# Side-chain replacements in a minibinder against an integron gene cassette protein

The starting design was a helical minibinder of 65 residues: DRVLKFLLAILKALKAILSPEQYRRVDYRLRRIRLLRYRIGRPPTSAEIERAIEEFFRAIEEVLQ

Its target was an integron gene cassette protein, possibly a single domain of it: MPYFMNNLMGESTDSPDEAQIRLILAAFQESDDEHTDVSLGHESGWTLSVFRDKRLLWENVEDTDVSPREGRLDSWDDVVDLILELSRGNIEAVDTFGWDS

The two are predicted to dock like this:
């Protein structure tokens, strides 16, 4: 229960493993303009949001005064790797990823 | 944003009476408001924001039925 992932439809999966994460991301193949992003949230409030074009947003959802940090990756394998770091609770590893802002 | 703070306060007040699944359904709609500008690639219009807020309150209504 220390982390959960929302799929494109807003359904949550508690503590998904890598295979489940990859299945959730694979749904982007059939996404539309109303179903554009998935997210993995850690119990600390730190959350990665991922878009079909591999844009990422990094934010703590409990801190509404700070805009999300933005970035983009080149491959879904890199996206999965970053998601897995957050799933392990490695907040600092994600925070130092080299976000554009 | 004051609107997001207000909506977050409502959601937190509901946490005591919602199941974890119900909480996440309402929270998902709050996240959609927060991410609206990033989803559309521009500042949202007042109408777009209002529609997203209506969806948030509709989700609350649905989980409380």
């Amino acid at each position: 229960m220390p982390y959960f992932m929302n799929n494109l439809m807003g359904e949550s999966t508690d503590s998904p493993d890598e295979a489940q994460i990859r299945l959730i991301l694979a749904a982007f193949q059939e996404s539309d303009d109303e179903h554009t992003d998935v997210s993995l949230g850690h119990e600390s409030g730190w959350t990665l949001s991922v878009f079909r074009d591999k844009r990422l947003l990094w934010e703590n959802v409990e801190d509404t005064d700070v805009s999300p940090r933005e970035g983009r990756l080149d491959s879904w394998d890199d996206v999965v790797d970053l998601i897995l770091e957050l799933s392990r609770g490695n907040i600092e590893a994600v925070d130092t990823f080299g976000w554009d802002s | 944003d004051r609107v997001l703070k207000f909506l977050l306060a409502i959601l937190k007040a509901l946490k005591a009476i919602l199941s974890p699944e119900q909480y996440r359904r309402v929270d998902y709609r709050l996240r959609r408001i927060r991410l609206l500008r990033y989803r559309i690639g521009r500042p949202p219009t007042s109408a777009e924001i209002e529609r997203a807020i209506e969806e948030f309150f509709r989700a609350i209504e649905e989980v409380l039925q």

Every structure here, and every gain or loss in binding, was estimated by computation rather than measured.

The binder's second helix lay across the target's strands and adjoining loops. Its Arg24, Arg31, Arg32 and Arg34 formed salt bridges with target Asp14, Asp37, Glu34 and Glu59, respectively, while Tyr28, Leu35, Tyr38 and Arg39 added packing. From the first helix, Lys5 and Lys12 paired with target Asp65 and Glu62. Each candidate was made from, and compared with, the best design so far, called the reference.

1. Arg31Lys changed a second-helix residue that paired with target Asp37 and rested against Ser39. The replacement was predicted to strengthen binding, and this candidate became the reference. Lysine gave up the salt bridge but hydrogen-bonded to target Asn6 and Ser39, suggesting that its compact amine suited this polar site better than arginine's broad tip.

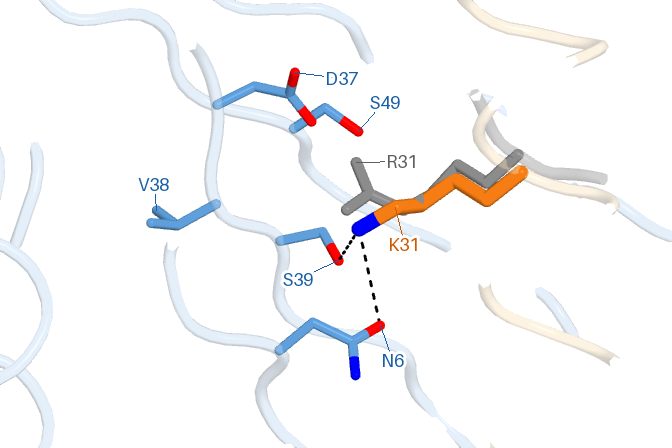
Arg31Lys, with the old side chain gray, the new one orange, and target residues including Asn6, Asp37 and Ser39 blue. Throughout, dashed lines are the polar contacts of just the one model drawn; the discussion ignores those that don't recur across predictions.

2. Arg34Glu reversed the charge of a second-helix residue that bridged to target Glu59 and leaned on Val61. The modelled interface deteriorated sharply. No reliable bound arrangement emerged, so repulsion from Glu59 was a likely cause but could not be inspected.

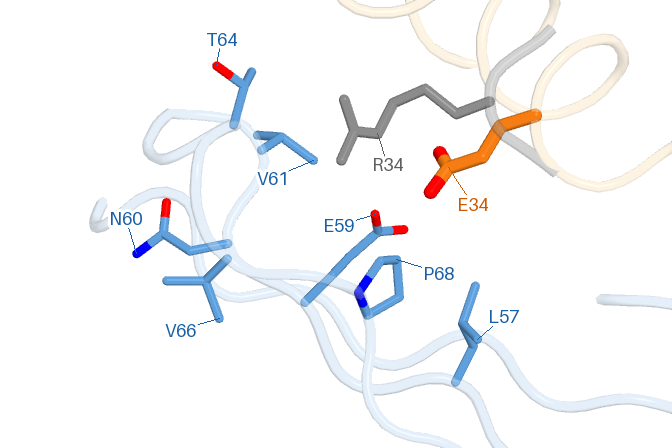
Arg34Glu beside target Glu59, Asn60 and Val61.

3. Lys31Trp exchanged the lysine bonded to target Asn6 and Ser39 for a large aromatic residue. This was expected to hurt binding. Tryptophan covered target Asp37, Val38 and Ser39 and hydrogen-bonded to Ser49, while binder Arg32 and Leu35 also gained contacts. Apparently these did not repay the loss of lysine's charge and hydrogen bonds.

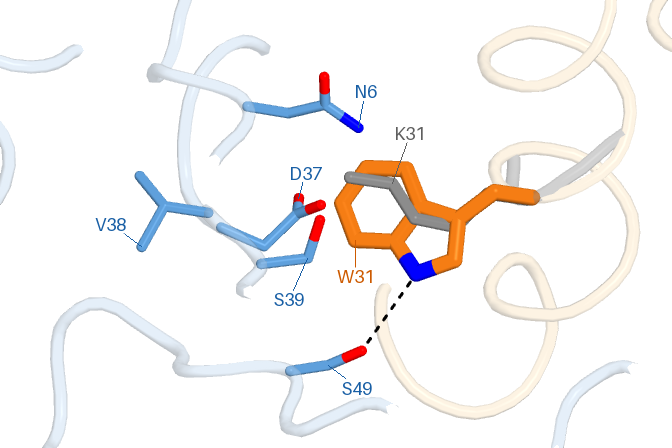
Lys31Trp among target Asp37, Val38, Ser39 and Ser49.

4. Asp27Asn/Leu35Arg altered two lightly engaged second-helix residues: Asp27 grazed target Phe4, and Leu35 grazed Asp37, Ser49, Leu57 and Glu59. Predicted binding weakened. Yet Arg35 formed salt bridges with target Asp37 and Glu59 and hydrogen bonds with Ser39 and Ser49, while Asn27 brushed Val61. Burying another charge may have cost more than it returned, though neither replacement was tested alone.

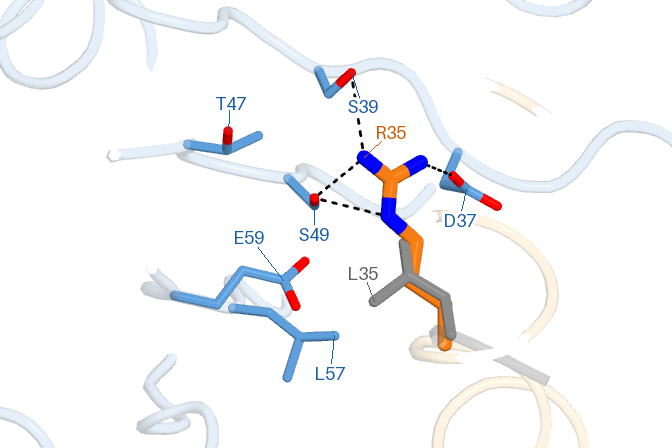
Leu35Arg with target Asp37, Ser39, Ser49 and Glu59.

5. Arg24Asn/Leu30Phe, also in the second helix, replaced an arginine touching target Phe4 and Asp14 and a leucine with no regular target partner. The pair was predicted to weaken binding greatly. Asn24 stayed against Phe4 without the Asp14 salt bridge, Phe30 skimmed target Val61 and Thr64, and binder Lys12 parted from target Glu62. The lost charge pairs offered a plausible explanation, but each replacement's share was unknown.

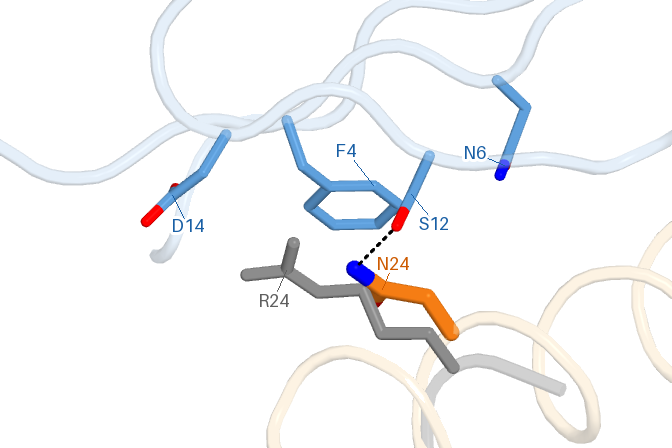
Arg24Asn near target Phe4 and Asp14.

6. Arg34Met put a long, neutral side chain where arginine met target Glu59 and Val61. A steep fall in predicted binding followed, and the binder could not be placed with confidence. Length and hydrophobicity apparently could not substitute for the positive charge.

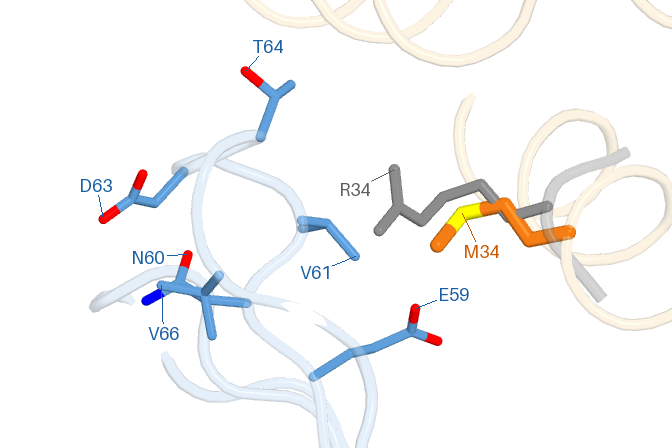
Arg34Met alongside target Glu59 and Val61.

7. Tyr38Gly removed a second-helix ring that lay against target Leu57, Pro68 and Glu70, at a position whose backbone hydrogen-bonded to Arg55. It was expected to hurt binding severely, and it yielded no dependable model of the complex. Lost packing was a probable cause, perhaps compounded by glycine's tendency to loosen helices.

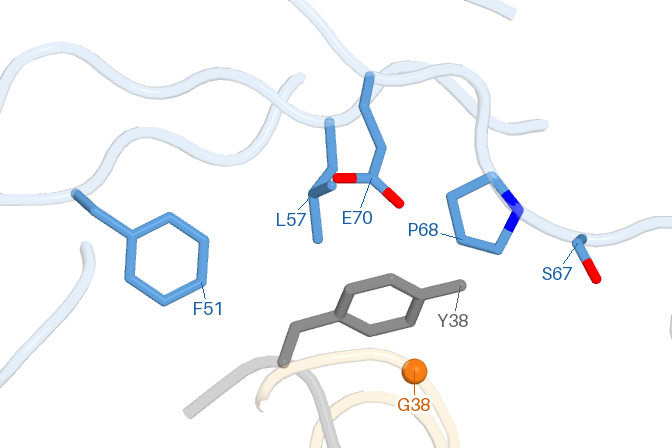
Tyr38Gly, overlaid on the earlier design's pose, with target Leu57, Pro68 and Glu70.

8. Arg32Gln neutralized a second-helix residue that, in the current reference, only just reached target Glu34. The modelled interface improved, and the replacement was carried forward. Glutamine hydrogen-bonded to target Asp37; binder Tyr28 gained packing against target Asn6, and Leu35 against Asp37 and Ser49. A closer fit along this helix seemingly outweighed the loss of binder Lys5's salt bridge to target Asp65.

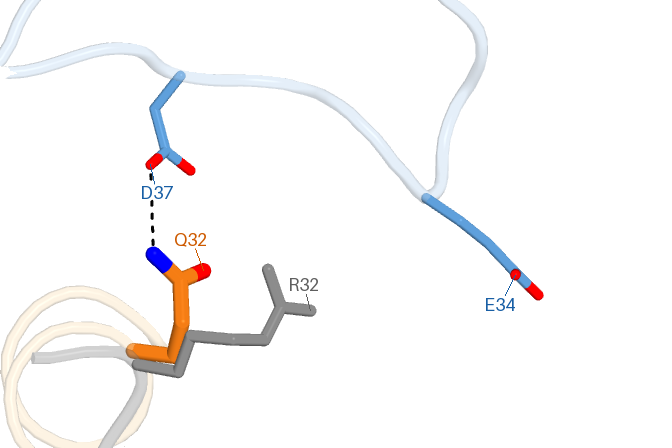
Arg32Gln next to target Glu34 and Asp37.

9. Leu8Ala shortened a first-helix residue in light contact with target Val61, Glu62 and Thr64. Binding was predicted to weaken. Alanine made no lasting contact, and binder Lys12 lost target Glu62, although Lys5 regained Asp65. Even a lightly engaged leucine may have helped seat the helix against this loop.

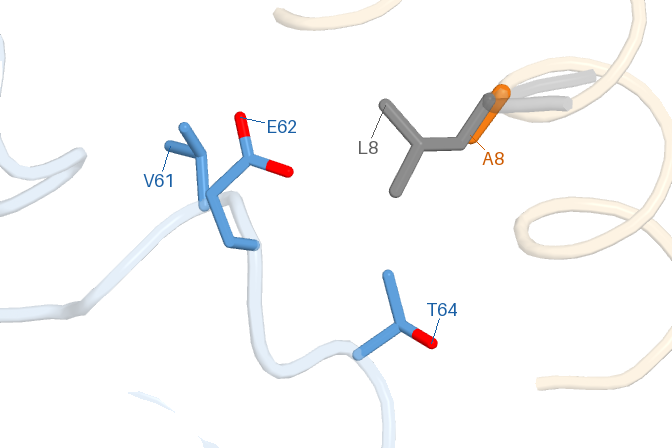
Leu8Ala facing target Val61, Glu62 and Thr64.

10. Leu35Ile/Ala47Glu changed the leucine now resting on target Asp37 and Ser49, along with a third-helix alanine that had no consistent target contact. Together they were expected to help binding, and both entered the reference. Ile35 packed against target Asp37 and Leu57, while Glu47 found no steady partner. Isoleucine's branched shape may have suited Leu57, but an indirect contribution from Glu47 could not be excluded.

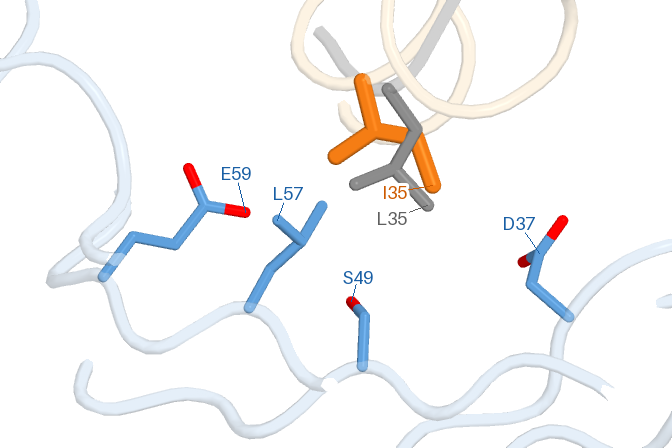
Leu35Ile with target Asp37, Ser49 and Leu57.

11. Lys31Tyr/Arg34Ala replaced both the lysine bonded to target Asn6 and Ser39 and the arginine engaging Glu59 and Val61. The modelled interface deteriorated markedly. Tyr31 lay against target Thr47 and Val61 and hydrogen-bonded to Ser49 and Glu59, whereas Ala34 held no stable contact. Earlier candidates suggested that losing Arg34 could account for much of the drop, although this pair did not separate the effects.

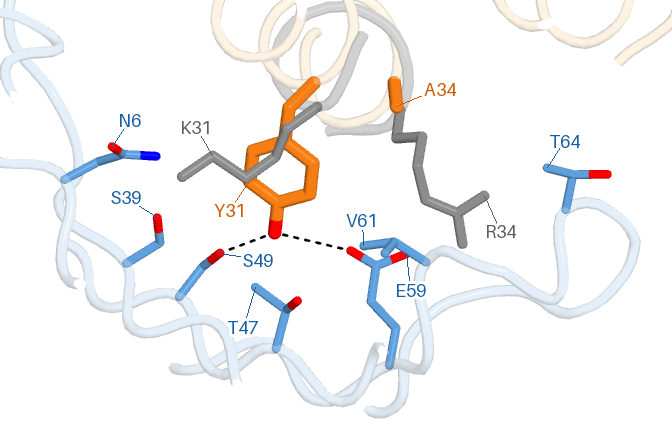
Lys31Tyr/Arg34Ala among target Thr47, Ser49, Glu59 and Val61.

12. Leu8Glu introduced an acid where leucine now sat against target Glu62 and Thr64. It was predicted to weaken binding. Glutamate touched and hydrogen-bonded to Thr64, but binder Leu4 lost its packing there and Lys12 again lost Glu62, despite new polar contacts from Lys5 and Arg39. As with alanine, the acidic loop seemed better served by a sizeable hydrophobic residue.

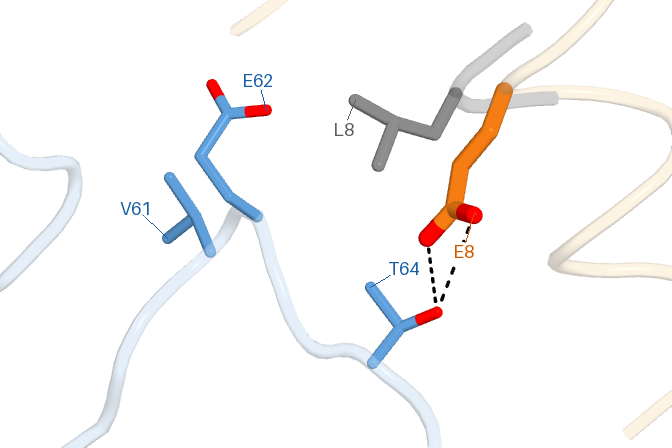
Leu8Glu beside target Glu62 and Thr64.

13. Asp1Ser changed the binder's first residue, whose backbone hydrogen-bonded to target Asp65 and to the backbone of Thr64. Predicted binding strengthened, making this candidate the reference. Serine kept the same bonds, so the contacts did not explain the gain. Removing a negative charge near an acidic loop was one possible reason.

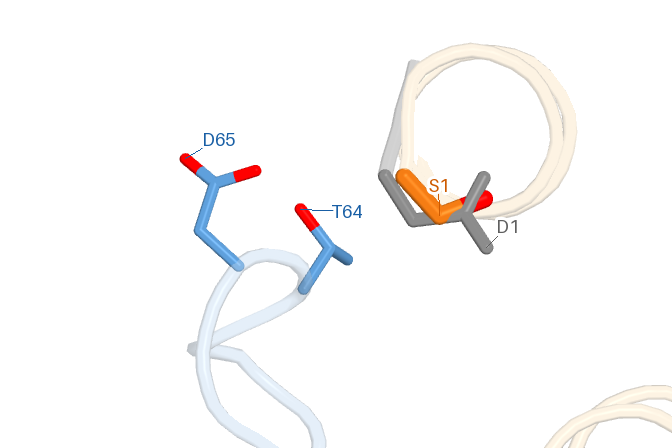
Asp1Ser with target Thr64 and Asp65.

14. Ile35Leu/Tyr38Met restored leucine where isoleucine touched target Leu57 and replaced the ring lying against Phe51, Leu57, Pro68 and Glu70. The combination was expected to hurt binding. Leu35 reached target Asp37, Ser49, Phe51 and Leu57, while Met38 kept tyrosine's partners except Pro68. Binder Ser1 and Leu4 also lost their contacts with the target loop. Methionine may have been an incomplete stand-in for the ring, but either replacement could have contributed.

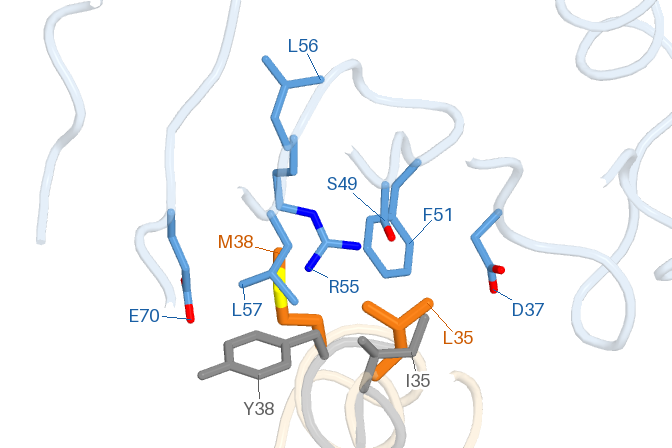
Ile35Leu/Tyr38Met near target Ser49, Phe51, Leu57 and Glu70.

15. Ile35Tyr enlarged the residue resting on target Leu57. Binding was predicted to weaken substantially. Tyrosine packed against target Ser49, Leu57 and Glu59 and hydrogen-bonded to Ser49 and Glu59, but binder Ser1 lost its hydrogen bonds and Arg39 lost a salt bridge to target Asp37. The bulky ring probably made its local contacts at the expense of the wider fit.

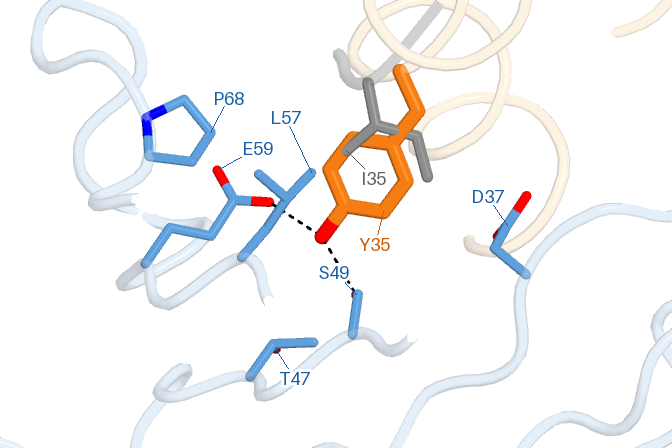
Ile35Tyr among target Ser49, Leu57 and Glu59.

16. Arg34Glu was tried in the updated reference, where arginine still paired with target Glu59 and touched Val61. Once more the modelled interface deteriorated sharply. This time glutamate was placed close to Glu59, supporting the inference that repulsion had replaced attraction.

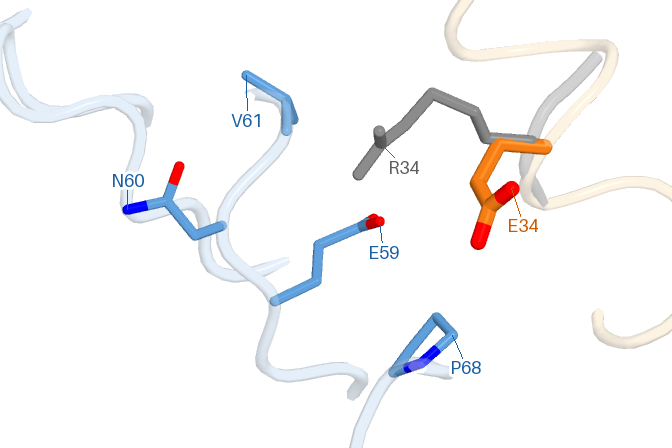
Arg34Glu opposite target Glu59 and Val61.

The best design overall was candidate 13, carrying Asp1Ser/Arg31Lys/Arg32Gln/Leu35Ile/Ala47Glu. Its interface was modelled with confidence, and it was predicted to bind far better than the starting design.

Its sequence was: SRVLKFLLAILKALKAILSPEQYRRVDYRLKQIRILRYRIGRPPTSEEIERAIEEFFRAIEEVLQ

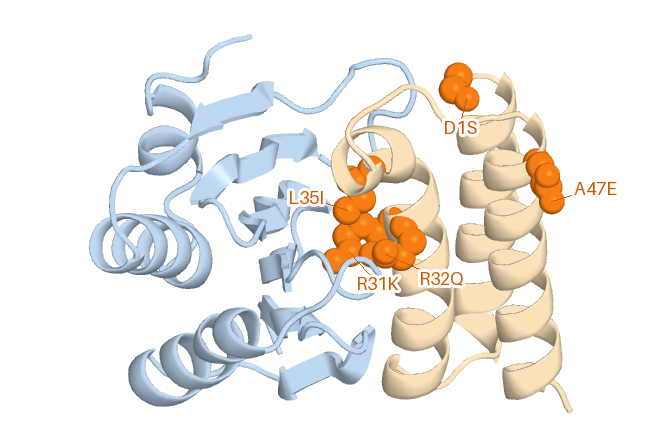
The final complex, with the target pale blue, the binder pale orange, and side chains that differ from the start as orange spheres.

Against this target, the predictions favored a helix that combined well-placed positive charges with packing across the strands. The clearest anchors were binder Arg34, paired with target Glu59, and the aromatic Tyr38, lying against target Phe51, Leu57, Pro68 and Glu70. Nearby, they favored lysine at binder position 31, bonding to target Ser39, and neutral glutamine at 32, bonding to Asp37. A compact hydrophobic residue at 35 and an arginine at 24, facing target Asp14, also appeared suitable, although the evidence for Arg24, and for isoleucine over leucine, came only from paired replacements. Along the target loop from Val61 to Asp65, the favored binder kept hydrophobic Leu8 and the Lys12 salt bridge, with serine rather than aspartate at position 1.

The predictions argued against an acidic or neutral residue at binder position 34, large aromatics at 31 or 35, glycine at 38, and a small or acidic residue at 8. Extra contacts at one position were a poor guide, since several candidates gained them while predicted binding as a whole weakened.